Interviewer: What surface does this antibody Fv cover on its target, a glutaredoxin domain-containing protein from Lophotrochozoa? Here are the sequences.

Target: MASAIPFVDYKIKQRKVLLFSKTFSPESSMVKSILSQYSLSDKDYEIVEIEKRQDCVQIENYFQFLCLDDSRAVPQLFIDGHYIGGAKQINLLQKSGELKRILKEAHALD

Starting design: VH: QVQLVQSGAEVKKPGSSVKVSCKASGYTLADYAMHWVRQAPGQGLEWIGYILTLFDMIEYNQKFKDKATITADESTNTAYMELSSLRSEDTAVYYCARMYEYDDYWGQGTLVTVSS VL: DIQMTQSPSTLSASVGDRVTITCSASSSEGALHWYQQKPGKAPKLLIYTASNLQSGVPARFSGSGSGTEFTLTISSLQPDDFATYYCHQVTPNQYTFGQGTKVEVK

The two are predicted to dock like this:
Amino acid sequence: MASAIPFVDYKIKQRKVLLFSKTFSPESSMVKSILSQYSLSDKDYEIVEIEKRQDCVQIENYFQFLCLDDSRAVPQLFIDGHYIGGAKQINLLQKSGELKRILKEAHALD
Amino acid sequence: QVQLVQSGAEVKKPGSSVKVSCKASGYTLADYAMHWVRQAPGQGLEWIGYILTLFDMIEYNQKFKDKATITADESTNTAYMELSSLRSEDTAVYYCARMYEYDDYWGQGTLVTVSS
Amino acid sequence: DIQMTQSPSTLSASVGDRVTITCSASSSEGALHWYQQKPGKAPKLLIYTASNLQSGVPARFSGSGSGTEFTLTISSLQPDDFATYYCHQVTPNQYTFGQGTKVEVK
Repeated sequence: MASAIPFVDYKIKQRKVLLFSKTFSPESSMVKSILSQYSLSDKDYEIVEIEKRQDCVQIENYFQFLCLDDSRAVPQLFIDGHYIGGAKQINLLQKSGELKRILKEAHALD
Repeated sequence: QVQLVQSGAEVKKPGSSVKVSCKASGYTLADYAMHWVRQAPGQGLEWIGYILTLFDMIEYNQKFKDKATITADESTNTAYMELSSLRSEDTAVYYCARMYEYDDYWGQGTLVTVSS
Repeated sequence: DIQMTQSPSTLSASVGDRVTITCSASSSEGALHWYQQKPGKAPKLLIYTASNLQSGVPARFSGSGSGTEFTLTISSLQPDDFATYYCHQVTPNQYTFGQGTKVEVK
């Protein structure tokens, strides 16, 4: 029996940079492109593709319970255990230079 | 509440053009992909394309790239689709839709009739 | 481009019947969704990513399959289920509908 809450909470703590994503999502694809510019190491950065998981709906419901941006949607980005945002917020942080600063503070960049 | 309201039915002559509007309420249109889908009478659904203004992306079904032009006006929260060089085969109901994962919202449809 | 083929094109059934609709894709790329459409109405999402039931959809609907072969099942057909059903395969830049399956009163 897979429980979505322990899984999500574990993944958020396990990696410095964690992206929840769906492979078919244009928004997720654009966020992956943004993050790829930073050449993050595989030890620090993980992408979790939720759409083919048996607990996909439960993960989406947990996002809604956490009151994340766009509630049940992807992408959802966590850095150093803190919620960063969905597609709109990530785009804003990239354009302002703040995403780079956050990644540096998390020691995901040199 | 998310709502998509489309412009009214149009009757057009072959060779002309038509512009269908889709006004979104309950959310910011620019933040989500807005799709266009058509359905000819008695036929199935065909995907035309989408616009995702957040990332300045527009994608078309190759079948429609020379037929359809998709735009959006963020100030009025409205998406548009213009069809050019209309032919009788373009007679269809045209839908706008926010097909964002499990959150599907569809407009009521706009009938475009092309007849001489 | 992805090609989608549904089978059958038309299906005659009675209330209480088990209904099975299949969808074949030319490529295993992307995710597969199922839509229901009634005359004069916009399509309604039933199942996303092959097997996940949309909120508010009755439990008699189920989806299965992977790769290029997918199935929509209605375990016990109800009067409200007479409609046309579409499979829909999605990648970031291709959104392909099957040709549809009309489920009619026998």

Designer: It covers a loop and helix bearing F24, P26 and M30, another helix bearing A87, K88 and N91, and nearby loops. Binder residues take H: or L: for their chain, numbered sequentially; target residues have no prefix. Every structure and effect here is computed, not measured.

Interviewer: Should H:A33L be avoided?

Designer: No, it boosts predicted binding. This CDR-H1 alanine only grazes E27, whereas leucine rests against P26, plausibly a good nonpolar match. The pose shifts too: H:F55 and H:M57 gain contacts, while H:D31 loses its salt bridge to K88. The swap is kept.

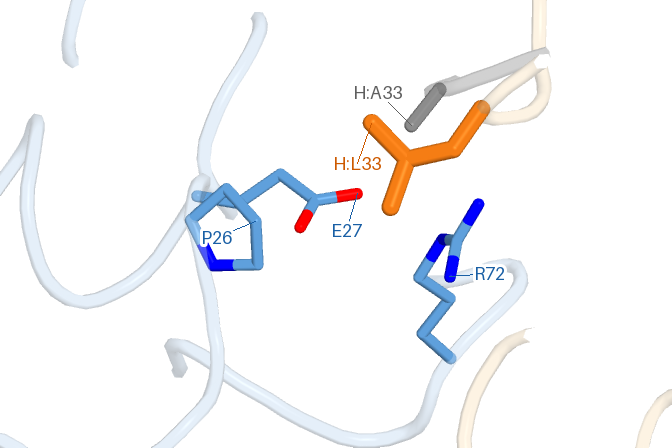
H:A33L near P26, E27 and R72, with the old side chain gray, the new one orange and target residues blue. The close-ups each come from a single predicted structure, whose polar contacts are dashed; a bond that most other predictions lack is treated as absent in the text.

Interviewer: How does H:L33F affect the favourability of binding?

Designer: It goes down in the prediction. Both side chains touch P26, so the contacts don't explain it, though a rigid ring may fit less comfortably. Leucine stays.

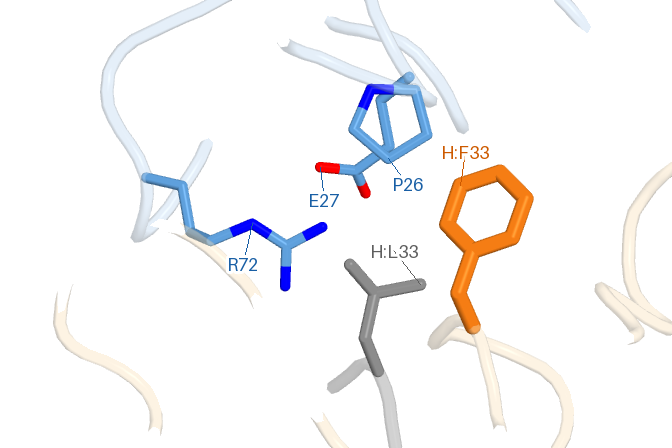
H:L33F near P26, E27 and R72.

Interviewer: If the best design so far acquires L:Y95W, which way does binding move?

Designer: Probably nowhere; the prediction stays flat. The CDR-L3 tyrosine just brushes P26 and tryptophan finds no lasting contact, so little seems at stake. Tyrosine remains.

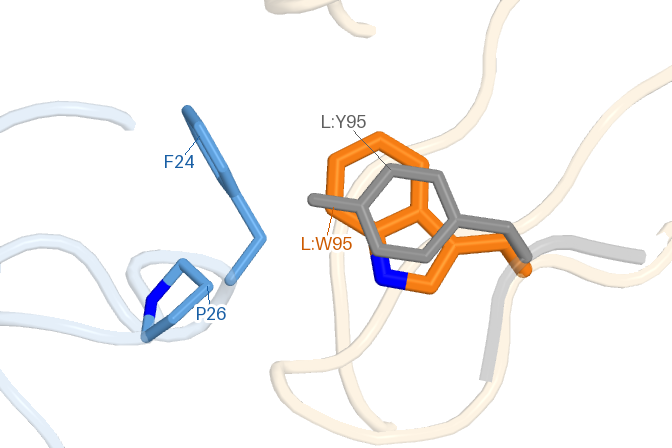
L:Y95W near F24 and P26.

Interviewer: Could L:Q54A cost the binder some grip?

Designer: No, the modelled grip tightens. Neither residue at this CDR-L2 position holds a target contact, so any effect is presumably indirect. H:D31 regains its K88 salt bridge and H:L54 meets A87, while H:L52 and H:F55 give up some packing. Alanine carries forward.

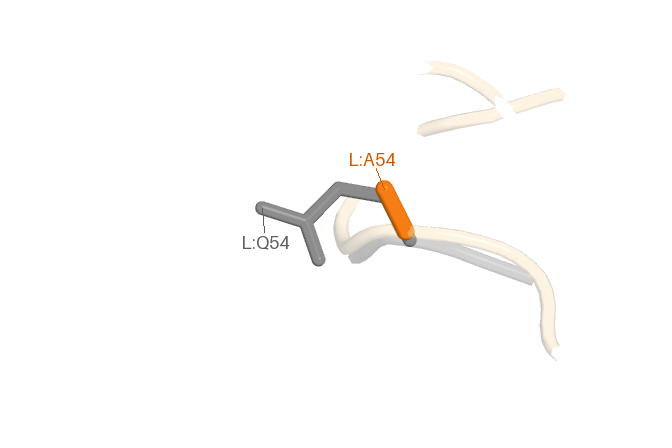
L:Q54A, with the old binder laid onto the new pose and no target residue close enough to draw.

Interviewer: Is H:M57L one to avoid?

Designer: No, predicted binding improves. In CDR-H2, methionine by now only skims P26 and M30, while leucine settles against M30. Its branched, less flexible side chain may make a steadier hydrophobic partner. This becomes the best design so far.

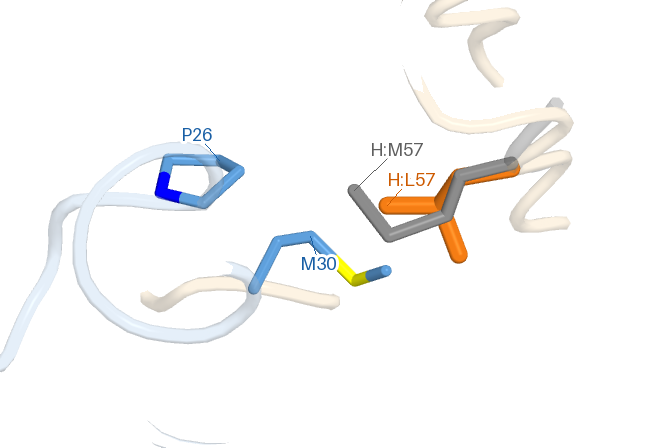
H:M57L near P26 and M30.

Interviewer: What does H:F55L do to the thermodynamics of binding?

Designer: Binding is predicted to be far less favourable. Leucine keeps this CDR-H2 phenylalanine's partners, M30, A87 and N91, and adds E27. H:D56 even gains a salt bridge to K95. But H:D31 loses K88 and H:L54 loses A87. I infer that the broad ring seats the loop between the helices better, and it stays.

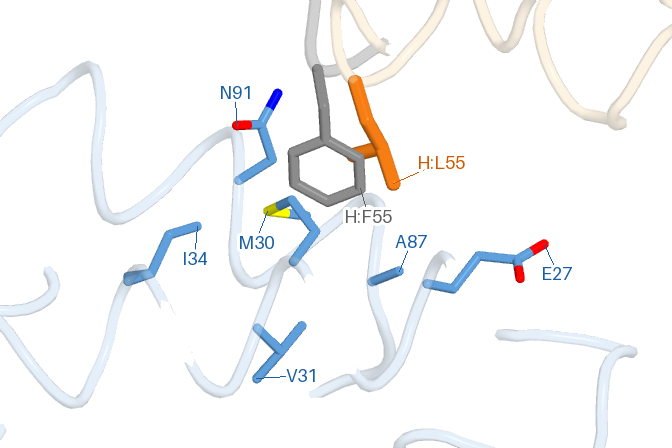
H:F55L near E27, M30, V31, I34, A87 and N91.

Interviewer: Suppose we add L:P92T. Where does binding go?

Designer: It is expected to stay level. The CDR-L3 proline lies against F24 and S29; threonine keeps F24 and exchanges S29 for P26. That looks like an even trade, and proline remains.

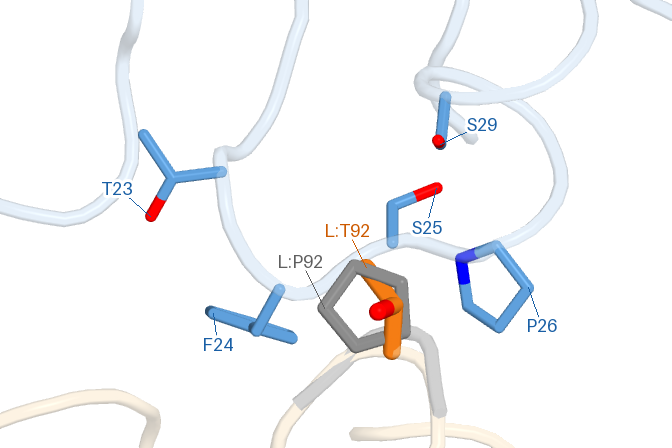
L:P92T near T23, F24, S25, P26 and S29.

Interviewer: Could H:L33F, on the current background, weaken the grip?

Designer: Yes, the predicted grip loosens sharply. Leucine sits on P26, but with phenylalanine there is no reliable pose from which to read contacts. Both results for this swap suggest the ring is too bulky, so leucine stays.

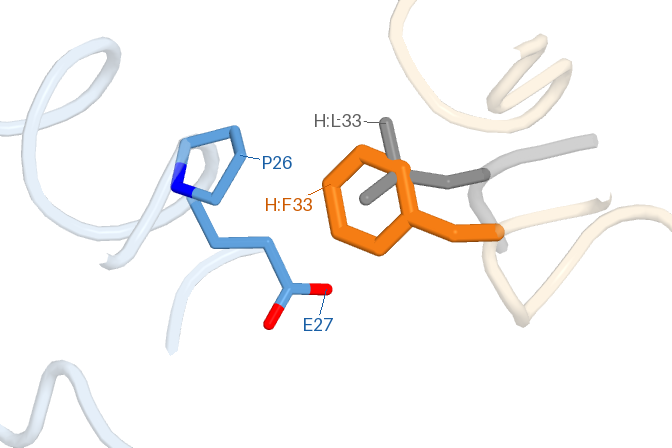
H:L33F near P26 and E27.

Interviewer: Should we steer clear of H:L54H?

Designer: Yes, predicted binding drops steeply. This CDR-H2 leucine lies across A87, K88 and N91, with a backbone hydrogen bond to N91. Histidine retains only K88, and H:L57 comes off M30. A polar ring seems a poor substitute on the methyl and methylene groups here, so it is dropped.

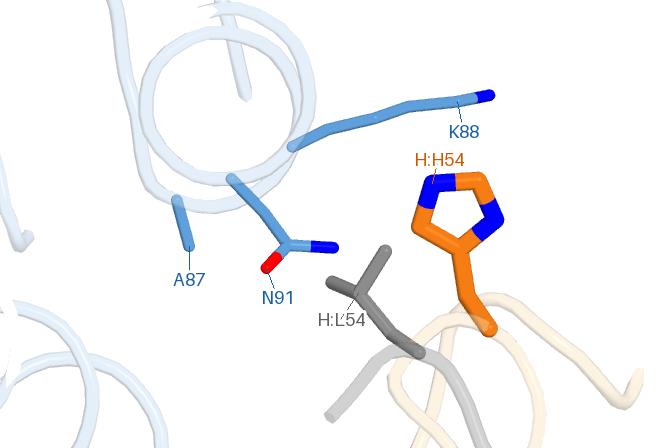
H:L54H near A87, K88 and N91.

Interviewer: How is favourability affected by H:L54D?

Designer: It falls a long way in the prediction. Aspartate keeps the backbone hydrogen bond and touches K88, but loses leucine's packing on A87 and N91. Despite the neighbouring lysine, no salt bridge appears, so the cost of shielding a charge from water may go unpaid. Leucine remains.

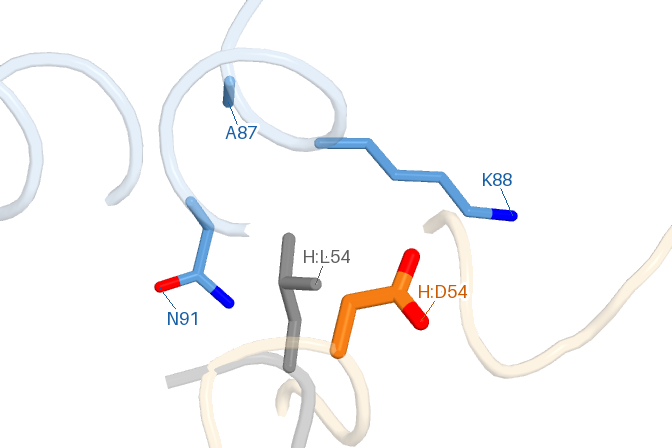
H:L54D near A87, K88 and N91.

Interviewer: If the design takes on H:L33V, which direction does binding move?

Designer: Most likely neither, by the computed result. Valine reaches P26 just as leucine does, suggesting that either medium-sized aliphatic side chain serves. We continue with leucine.

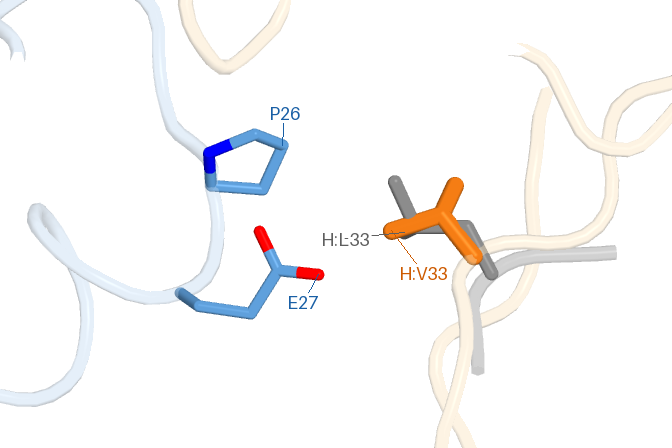
H:L33V near P26 and E27.

Interviewer: Might L:Y95F cost some grip?

Designer: No, the modelled grip stays as before. Removing the hydroxyl turns a glancing touch on P26 into fuller contact, without evident benefit. The position seems indifferent among these aromatics, and tyrosine stays.

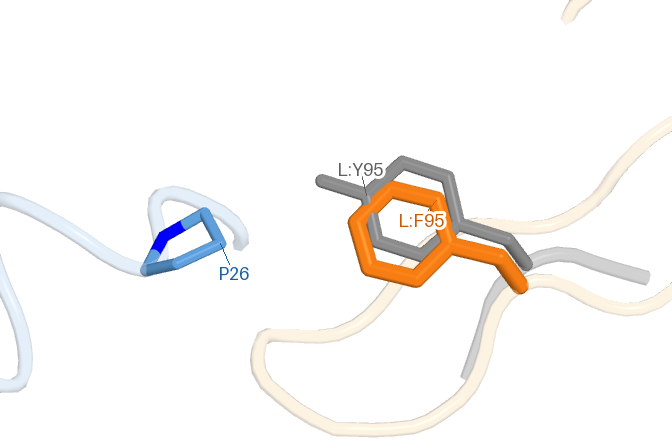
L:Y95F near P26.

Interviewer: Should L:V90L be avoided?

Designer: Yes, predicted binding drops. In CDR-L3, leucine presses on F24, which valine now hardly reaches, and new contacts appear with E27, R72 and K52. However, L:P92 loses both F24 and S29. The longer side chain may displace its neighbour, so valine is retained.

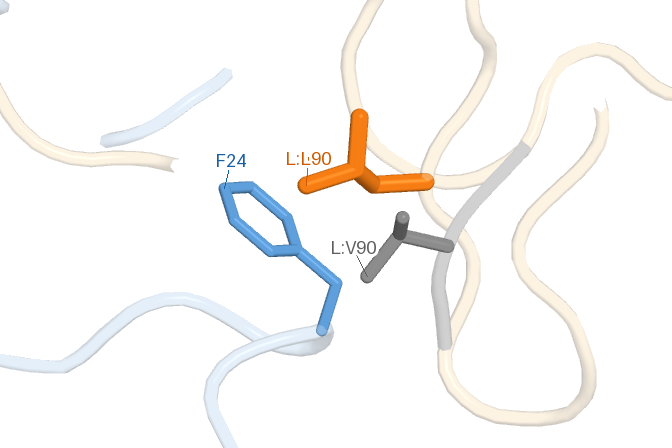
L:V90L near F24.

Interviewer: Does L:S28D change how favourable binding is?

Designer: It is essentially unaffected in the prediction. Serine and aspartate at this CDR-L1 position both only graze K52. Opposite charges so loosely paired probably offer little, and serine stays.

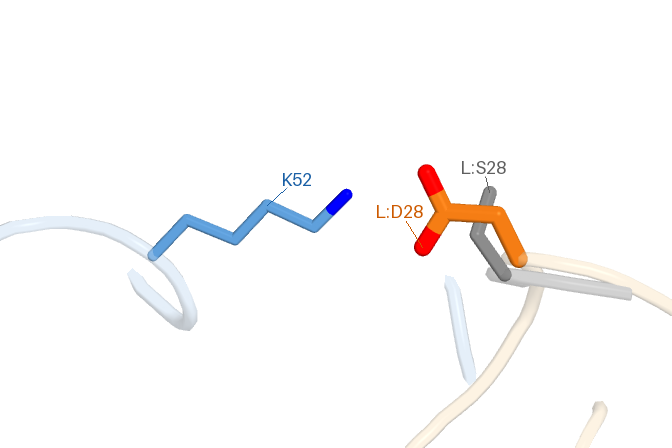
L:S28D near K52.

Interviewer: Imagine adding H:L54G. Which way does binding head?

Designer: Downward, the prediction says, though less than with histidine or aspartate. Leucine's spread over A87, K88 and N91 shrinks to a faint touch on N91. H:F55 picks up K88, but H:L57 loses M30. Leaving a gap may cost less than filling it with a polar group; leucine stays.

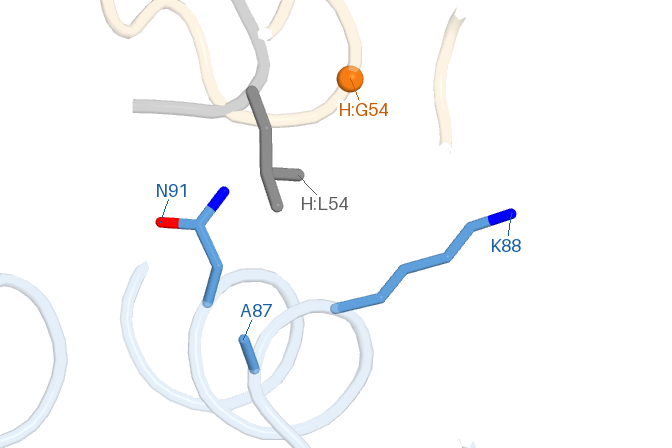
H:L54G near A87, K88 and N91.

Interviewer: Could H:Y50V loosen the binder's hold?

Designer: Yes, the predicted hold weakens greatly. The CDR-H2 tyrosine rests on P26, while valine makes no consistent target contact. Aromatic rings pair well with proline, and valine is probably too short to reach. Tyrosine is kept.

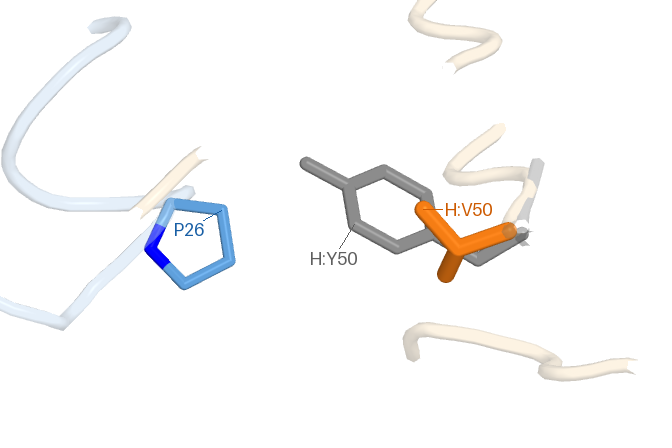
H:Y50V near P26.

Interviewer: Which design is best overall?

Designer: The one carrying H:A33L+H:M57L+L:Q54A. It is predicted to bind far better than the start, with a confidently modelled interface.

Final design: VH: QVQLVQSGAEVKKPGSSVKVSCKASGYTLADYLMHWVRQAPGQGLEWIGYILTLFDLIEYNQKFKDKATITADESTNTAYMELSSLRSEDTAVYYCARMYEYDDYWGQGTLVTVSS VL: DIQMTQSPSTLSASVGDRVTITCSASSSEGALHWYQQKPGKAPKLLIYTASNLASGVPARFSGSGSGTEFTLTISSLQPDDFATYYCHQVTPNQYTFGQGTKVEVK

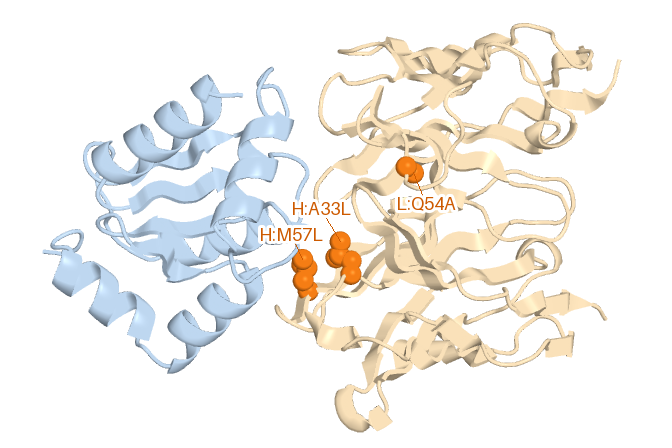
The whole final complex, with the target pale blue, the binder pale orange and side chains that differ from the start as orange spheres.

Interviewer: What does this target want from a binder?

Designer: The predictions favor nonpolar side chains of the right size. Around P26, that means tyrosine at H:50 and leucine or valine at H:33. Across M30, A87, K88 and N91, it means leucine at H:54, phenylalanine at H:55 and leucine at H:57. Alanine at L:54 appears to help indirectly.

L:A31 and L:P92 cover F24, while H:D31 and H:E101 form salt bridges with K88 and K22, though of these only L:P92 is varied, and it tolerates threonine. The swaps at L:28 and L:95 make little difference.

The predictions argue against phenylalanine at H:33, leucine at L:90, trading the rings at H:50 and H:55 for smaller aliphatics, and glycine or, above all, histidine or aspartate at H:54. An added contact is no guarantee of progress, especially when neighbours lose theirs.